The target is the molybdopterin synthase sulfur carrier subunit from unclassified Flavobacteriaceae.

Target sequence (residues cited without a prefix): MEMKLRYFGQLQEATGKKEEVLTEAFETLGNLRNFLVKRYPELNHVNFKIAQDNKIDSDSSSLSGNLIDLLPPFSGG

Starting Fv (prefixes H: and L:, each chain numbered sequentially): VH: EVQLQQFGAELVKPGASVKISCKASGYTFTSYSMDWVKQSHGKSLEWIGDISPKYGFSVYNQKFKGKATLTVDKSSSTAYMELRSLTSEDTAIYYCARDKHSVPAHWGQGTSVTVSS VL: DIVMTQSPSSLSVSAGEKVTMSCKSSQSLLDDYYLKIYLAWYQQKPGQPPKLLISGASNRESGVPDRFTGSGSGTDFTLTISSVQAEDLAVYYCQNYLQVPLTFGAGTKLELK

Here is the predicted structure of the unmutated complex.
Amino acid sequence: MEMKLRYFGQLQEATGKKEEVLTEAFETLGNLRNFLVKRYPELNHVNFKIAQDNKIDSDSSSLSGNLIDLLPPFSGG
Amino acid sequence: EVQLQQFGAELVKPGASVKISCKASGYTFTSYSMDWVKQSHGKSLEWIGDISPKYGFSVYNQKFKGKATLTVDKSSSTAYMELRSLTSEDTAIYYCARDKHSVPAHWGQGTSVTVSS
Amino acid sequence: DIVMTQSPSSLSVSAGEKVTMSCKSSQSLLDDYYLKIYLAWYQQKPGQPPKLLISGASNRESGVPDRFTGSGSGTDFTLTISSVQAEDLAVYYCQNYLQVPLTFGAGTKLELK
């Protein structure tokens, strides 16, 4: 099952990409985070958030769909 | 049908600012990013940056940081670009374009900005 | 930034002829993990905005005539028009979308003799 990732704000600069499609399966968002940090080392310097179903979820959460938004840290927010 | 409405012309003085609009219809405005692209006379196309209406985040081509500011108004499904401290180098046609799989796919007709003293 | 170089800058051909134009990128547009290609082609007719013709180097957009064929991988890409029609008079741009900033070639202008 394909999963689409969308990169927002400074994450586009860190990865160079607006979006990409992954074909791997991940049990948790934490597993996905670990994969992305290995794929894009620049992400180690950004405390990014992972959102699915219009909600920022914790790393222990399961993937709930095939569209994931990767968001930069909020300022003052 | 995806439509991006831009107004055709802006005549402005050097040193001023201009804010040009791009009104979207025919799709869910918050579901797709909006790109802005400059085309100078006799020159190729230059990507200025994009903005996500869903989250409000923008990414800029380094060449345009400090020159362009991208904003959206979700209630009117309108994207805006403000160009500041205008010079003759800013005279160009400016397009908005909606992304499709990371590529600018649906384009407005463009707004011609002319900077003259 | 990824530099996109197009050649030739202009072409003059007769209707019905086959046309080939080149686009080269300063680095590979192939995603080496998923083997996807991030190259687009646009057509811009006089007085009009650019129109997306091809994405993924070879994937024709809906409504684009079969005479338009994109090919290539890595750093070398080609747009071919198998039998040029009068309405194909335009400038053709290639574009990187592997990395931001998105970058365009300078264009190839197609003229009819």
């Amino acid at each position: 099952m394909e999963m689409k990732l969308r990169y927002f704000g400074q994450l586009q600069e860190a990865t160079g990409k607006k979006e990409e499609v992954l074909t791997e399966a991940f049990e948790t968002l934490g597993n996905l985070r670990n994969f992305l940090v290995k794929r894009y080392p620049e992400l180690n310097h950004v405390n990014f958030k992972i959102a699915q179903d219009n909600k920022i979820d914790s790393d222990s959460s399961s993937l709930s769909g095939n569209l994931i938004d990767l968001l930069p840290p909020f300022s003052g927010g | 049908e995806v439509q991006l409405q831009q107004f055709g012309a802006e005549l402005v003085k050097p040193g001023a600012s201009v804010k040009i609009s791009c009104k979207a219809s025919g799709y869910t405005f918050t579901s797709y990013s909006m790109d802005w692209v400059k085309q100078s006379h006799g020159k190729s196309l230059e990507w200025i940056g994009d903005i996500s209406p869903k989250y409000g985040f923008s990414v800029y081509n380094q060449k345009f940081k400090g020159k362009a500011t991208l904003t959206v108004d979700k209630s009117s499904s309108t994207a805006y670009m403000e160009l500041r401290s205008l010079t003759s180098e800013d005279t160009a046609i400016y397009y908005c374009a909606r992304d499709k799989h990371s590529v600018p796919a649906h384009w407005g007709q463009g707004t011609s900005v002319t900077v003259s003293s | 930034d990824i530099v996109m170089t197009q050649s030739p800058s202009s072409l003059s051909v007769s209707a019905g002829e086959k046309v080939t134009m080149s686009c080269k990128s300063s680095q590979s547009l192939l995603d080496d993990y998923y083997l996807k290609i991030y190259l687009a082609w646009y057509q811009q007719k006089p007085g009009q905005p650019p129109k997306l013709l091809i994405s993924g180097a070879s994937n024709r957009e809906s409504g684009v005539p079969d005479r338009f064929t994109g090919s290539g991988s890595g750093t070398d890409f080609t747009l071919t028009i198998s039998s040029v029609q009068a309405e194909d008079l335009a400038v053709y741009y290639c574009q990187n979308y592997l990395q931001v900033p998105l970058t365009f070639g300078a264009g190839t202008k197609l003229e009819l003799k």

Every structure and effect on binding below is a computed estimate, and none has been measured.

The first variant is H:Y55R/L:L102Y. H:Tyr55 rests against Phe8 and Leu71 and hydrogen-bonds to Asp69, while L:Leu102 touches Lys18. The pair comes out far behind the start in the prediction. The model cannot place the antibody reliably, so there are no new contacts to interpret. A charge beside Phe8 and Leu71 may be costly, but either mutation could be responsible.

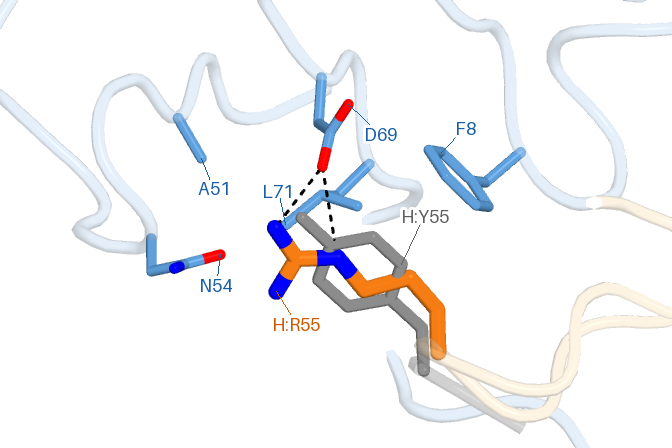
H:Y55R near Phe8, Asp69 and Leu71, with the old side chain gray, the new one orange and target residues blue. Here and below, any dashes link polar atoms that lie close in one sampled model; some don't hold up in repeat predictions, and the text doesn't count them.

H:D50Y replaces one of three aspartates, with H:Asp35 and H:Asp99, that form salt bridges to Lys18. The prediction puts it far behind, again without a dependable binding mode. The ring probably crowds the lysine's site as well as removing a charge.

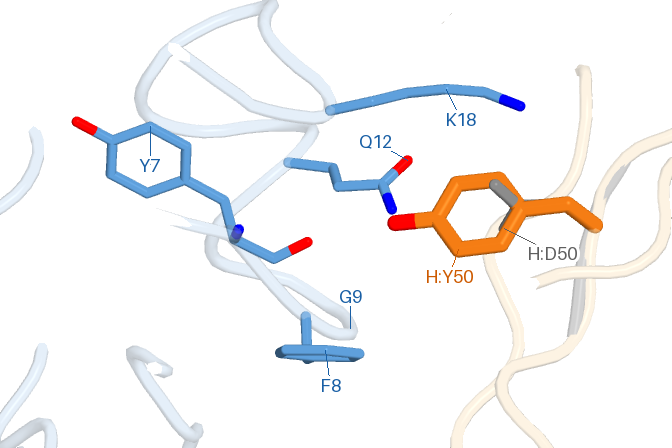
H:D50Y laid onto the starting pose, near Gln12 and Lys18.

Next is H:D35Q/H:S52N/H:Y55N/H:V59I. H:Asp35 pairs with Lys18, H:Ser52 and H:Tyr55 meet Phe8, and H:Val59 lies against Gly9 and Gln12. This also falls far behind in the prediction, and its docking is uncertain. Losing both an acid and an aromatic ring is a plausible cause, though the four effects cannot be separated.

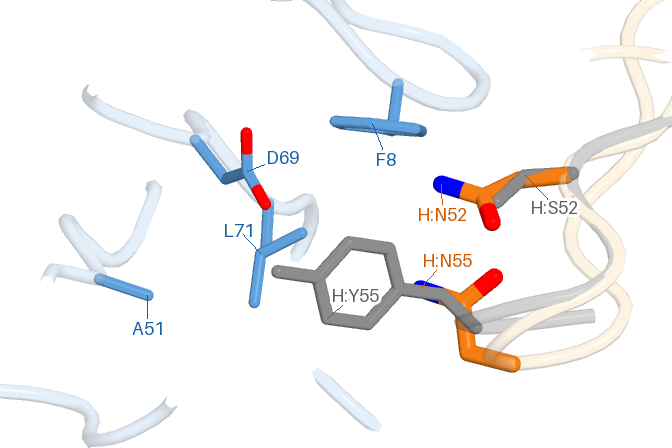
H:Y55N/H:S52N laid onto the starting pose, near Phe8, Asp69 and Leu71.

H:S102T alters a CDR-H3 serine that touches Lys18 and hydrogen-bonds to the Glu19 backbone. It comes out behind in the prediction. Threonine contacts both residues but drops that bond, and the backbone bond from H:Ser31 to Arg6 disappears too. The extra methyl may push the antibody out of position in a tight spot.

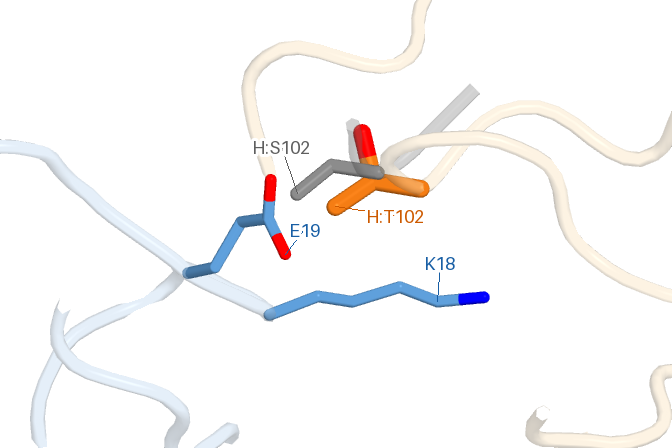
H:S102T beside Lys18 and Glu19.

L:L98Y/L:V100I changes CDR-L3, where L:Leu98 only grazes Gly16 and Lys17, and L:Val100 touches Gln12 and shares a backbone hydrogen bond with Gly16. The prediction places this pair ahead, making it the running best. L:Tyr98 lies against Lys17 and adds a backbone hydrogen bond, while L:Ile100 keeps the valine's contacts and reaches Glu13. Fuller packing likely outweighs the lost salt bridge between L:Asp31 and Lys17.

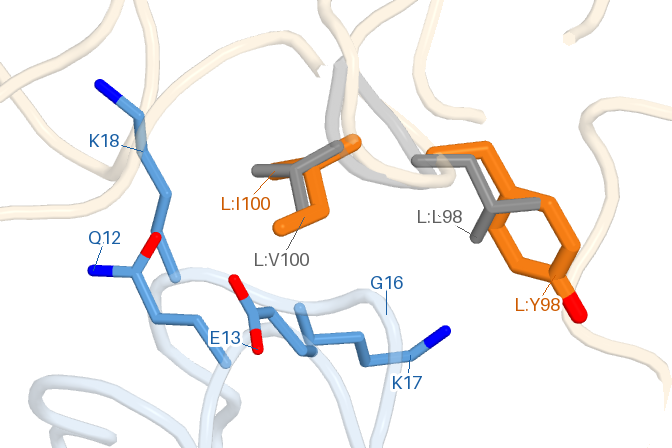
L:L98Y/L:V100I with Gln12, Glu13, Gly16 and Lys17.

H:S102Q/L:D31E replaces the serine by Lys18 and Glu19, plus an aspartate that pairs with Arg39 but sits near Glu20. It lands far behind the running best in the prediction. The Glu19 bond and Arg39 salt bridge both survive, but H:Gln102 loses contact with Lys18, and H:Asp50 loses a hydrogen bond to Gln12. Longer side chains may shift the fit, although the contacts hardly explain so large a drop.

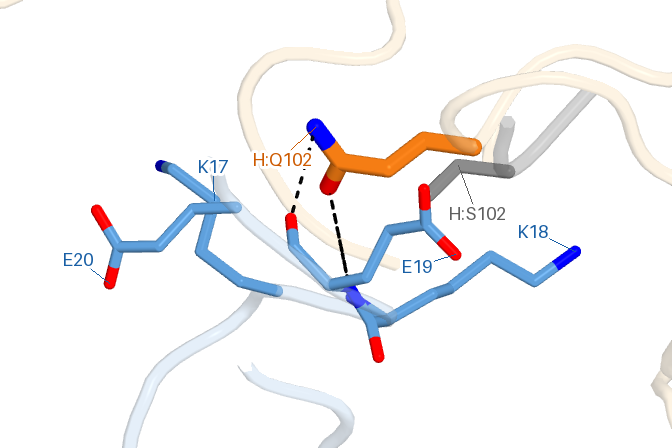
H:S102Q beside Lys18, Glu19 and Glu20.

In H:K54R/H:Y55W/H:V59T/H:S102A, the outgoing lysine bonds to Asn54 and Asp69, the tyrosine covers Phe8 and Leu71, the valine meets Gly9 and Gln12, and the serine bonds to Glu19. This set comes out ahead in the prediction, and all four join the running best. H:Trp55 keeps the tyrosine's Asp69 hydrogen bond and extends to Ala51 and Asn54. H:Thr59 hydrogen-bonds to Gln12 and the Gly9 backbone, H:Ala102 fits against Lys18 and Glu19, and H:Arg54 retains Asn54 but gives up the Asp69 salt bridge. The broader ring and new polar bonds are likely contributors, though neither is tested alone.

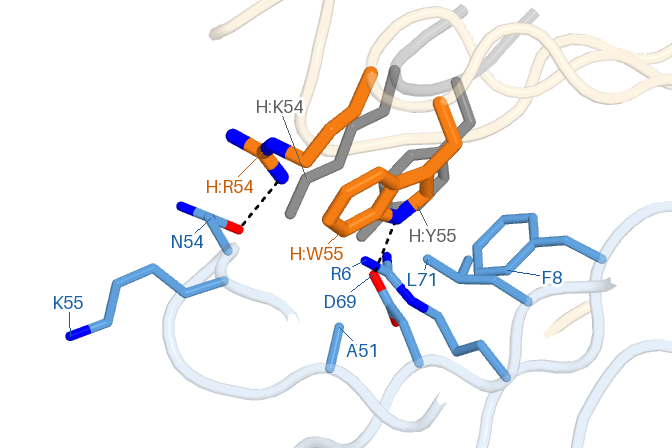
H:K54R/H:Y55W with Phe8, Ala51, Asn54, Asp69 and Leu71.

L:Y34I swaps a CDR-L1 tyrosine that touches Leu22, Thr23 and Arg39 and hydrogen-bonds to Glu24. It comes out about level in the prediction, so the tyrosine stays. Isoleucine contacts only Val21, which suggests that the ring's many contacts add little net benefit.

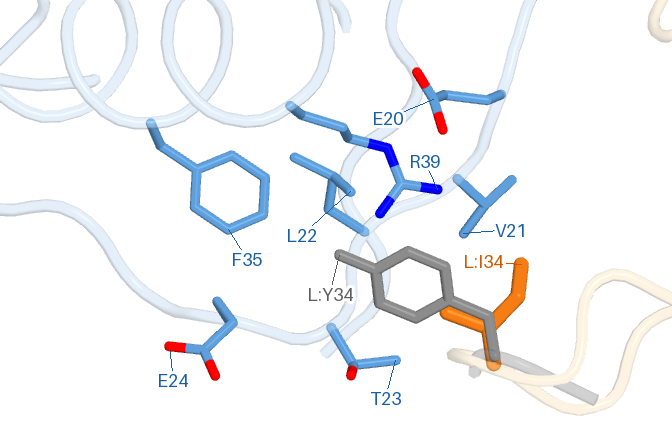
L:Y34I near Val21, Leu22, Thr23 and Glu24.

H:F57N/H:D99L replaces a phenylalanine nestled against Phe8, Leu71, Pro72 and Phe74, and an aspartate paired with Lys18. In the prediction it trails far behind, and no trustworthy complex emerges. Presumably the chemistry is mismatched at both sites, with an amide facing a hydrophobic patch and a hydrocarbon facing a charge.

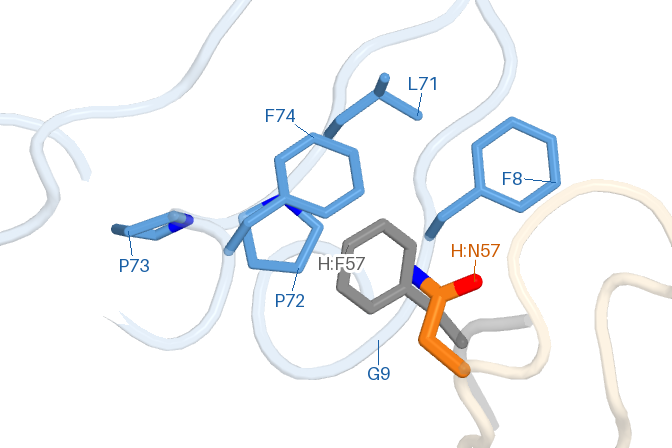
H:F57N laid onto the running best's pose, near Phe8, Leu71, Pro72 and Phe74.

H:D50G/H:S58G removes two side chains: H:Asp50 bonds to Gln12 and Lys18, whereas H:Ser58 merely brushes Gly9. The variant ends up behind in the prediction. H:Gly50 makes no lasting contact, and H:Gly58 remains marginal. The missing acid is the likeliest cause, though two glycines could also loosen the loop.

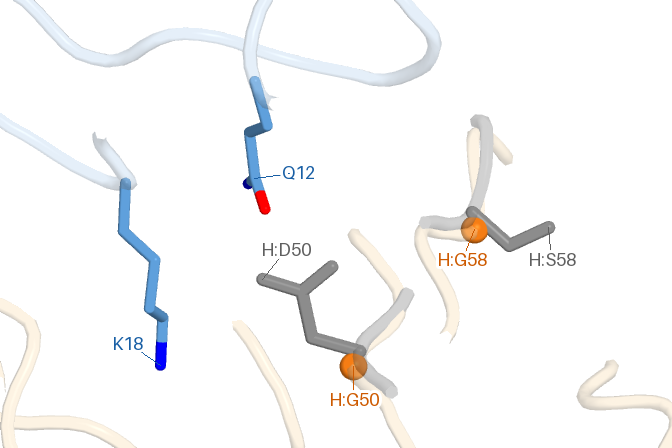
H:D50G/H:S58G with Gln12 and Lys18.

H:F57Y/H:T59V/H:D99S/L:Y34T changes the ring against Phe8 and Phe74, the threonine bonded to Gly9 and Gln12, an acid at Lys18 and the tyrosine at Glu24. The prediction has it behind. H:Tyr57 reaches Ser75 and Gly76 and bonds to the Phe74 backbone, but H:Val59 loses the threonine's hydrogen bonds, H:Ser99 offers Lys18 only a neutral partner, and L:Thr34 scarcely reaches the target. The polar losses probably outweigh the added packing.

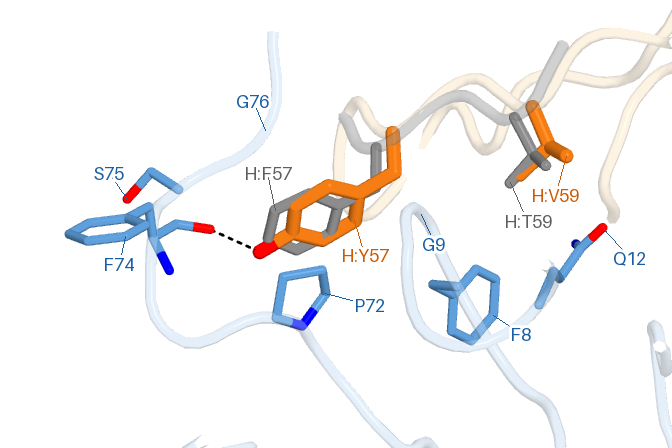
H:F57Y/H:T59V with Phe8, Gly9, Gln12 and Phe74.

L:Y33T replaces a tyrosine whose only remaining contact is a hydrogen bond to Glu24. It comes out ahead in the prediction and is carried into the running best. L:Thr33 has no consistent contact with the target, so the contacts do not explain the gain. A smaller residue may simply suit this loop.

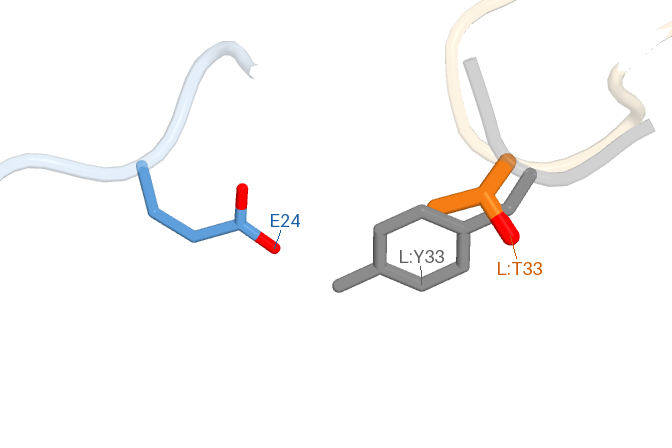
L:Y33T near Glu24.

With H:D99T/H:A102D/L:Y34R/L:L102Y, three of the outgoing residues contact Lys18, while L:Tyr34 lies along Val21 to Glu24. The predicted result is far behind. H:Thr99 hardly reaches Lys18, H:Asp102 brings a negative charge next to Glu19, L:Arg34 touches only Leu22, and L:Tyr102 still meets Lys18. A lost salt bridge plus charge repulsion is a reasonable explanation.

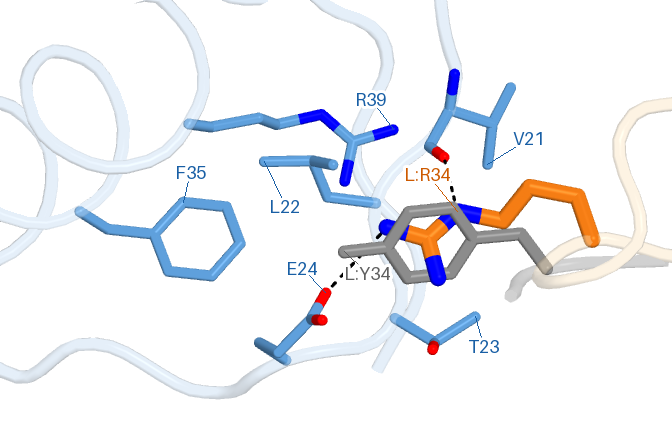
L:Y34R near Val21, Leu22, Glu24 and Arg39.

H:F57L/L:Y34F/L:Y98H/L:L102F alters the ring on the Phe8 patch, the tyrosines at Glu24 and Lys17, and the leucine at Lys18. It too comes out far behind in the prediction. H:Leu57 loses Leu71 and Phe74, and L:Phe34 cannot bond to Glu24, although L:His98 bonds to Lys17. L:Phe102 touches Lys18, while H:Ala102 and L:Ile100 no longer do. Thinner hydrophobic coverage and crowding around the lysine may both contribute.

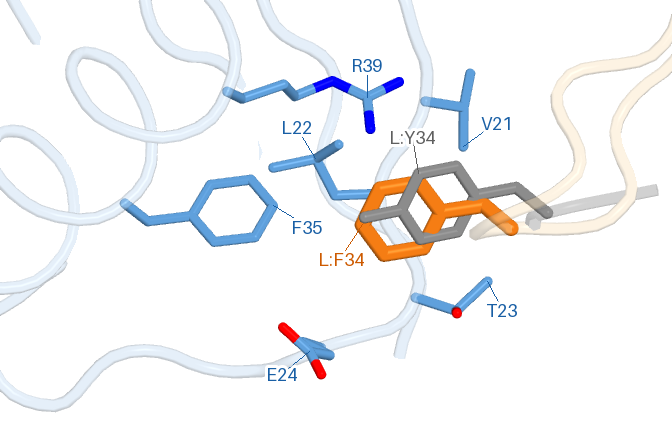
L:Y34F near Leu22, Thr23, Glu24 and Phe35.

H:D50T changes only the aspartate that links Gln12 and Lys18. The prediction leaves it behind. Threonine touches Lys18 but makes neither the salt bridge nor the Gln12 hydrogen bond. Together with the tyrosine and glycine variants, this suggests that the carboxylate itself matters.

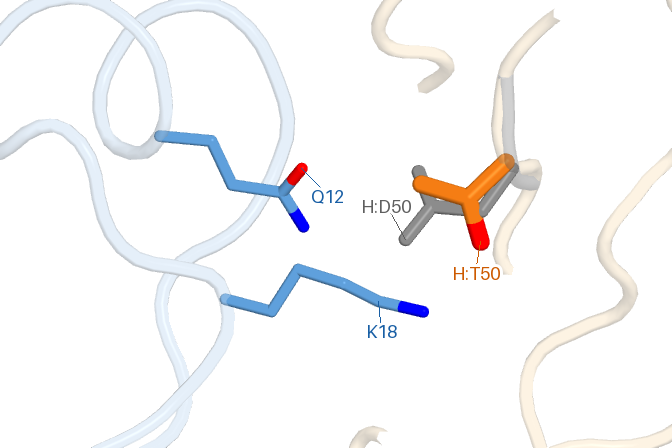
H:D50T beside Gln12 and Lys18.

H:T59L replaces the threonine that hydrogen-bonds to Gln12 and the Gly9 backbone. It comes out behind in the prediction. Leucine touches Gly9, Gln12 and Glu13 but forms neither bond, so wider contact apparently cannot replace a well-placed hydroxyl.

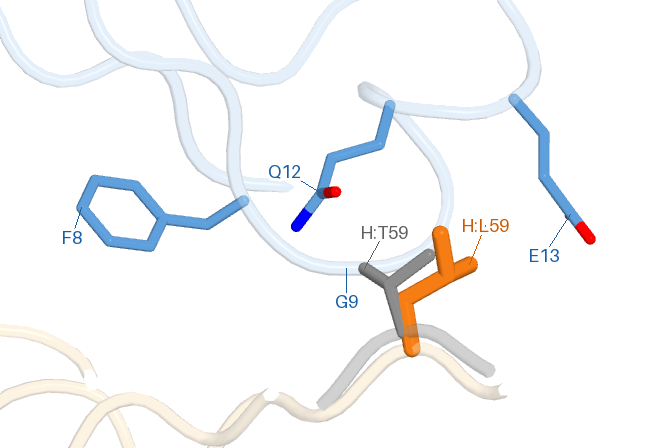
H:T59L with Gly9, Gln12 and Glu13.

The overall best carries H:K54R/H:Y55W/H:V59T/H:S102A/L:Y33T/L:L98Y/L:V100I. It comes out far ahead of the start in the prediction, with a confidently modelled interface.

Final Fv: VH: EVQLQQFGAELVKPGASVKISCKASGYTFTSYSMDWVKQSHGKSLEWIGDISPRWGFSTYNQKFKGKATLTVDKSSSTAYMELRSLTSEDTAIYYCARDKHAVPAHWGQGTSVTVSS VL: DIVMTQSPSSLSVSAGEKVTMSCKSSQSLLDDTYLKIYLAWYQQKPGQPPKLLISGASNRESGVPDRFTGSGSGTDFTLTISSVQAEDLAVYYCQNYYQIPLTFGAGTKLELK

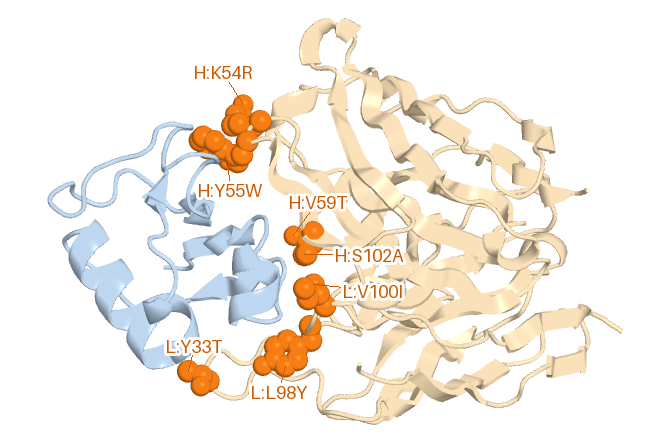
The final complex, with the target pale blue, the binder pale orange and side chains that differ from the start as orange spheres.

Against this target, the predictions favor surrounding Lys18 with acids at H:35, H:50 and H:99. The evidence is clearest for H:Asp50, the only one mutated alone. They also favor aromatic rings at H:55 and H:57 over Phe8 and Leu71, a small hydrogen-bonding residue at H:59, and a very small one at H:102. Tyrosine at L:98 and isoleucine at L:100 are favored as a pair along Gln12 to Lys18. CDR-L1 appears less dependent on its rings, preferring threonine at L:33 and tolerating isoleucine at L:34.

The predictions argue against removing the acids around Lys18, giving up either CDR-H2 ring, adding bulk or negative charge at H:102, or putting an aromatic residue at L:102. Several of those warnings rest on combined mutations, so they are less certain than the single-mutation results.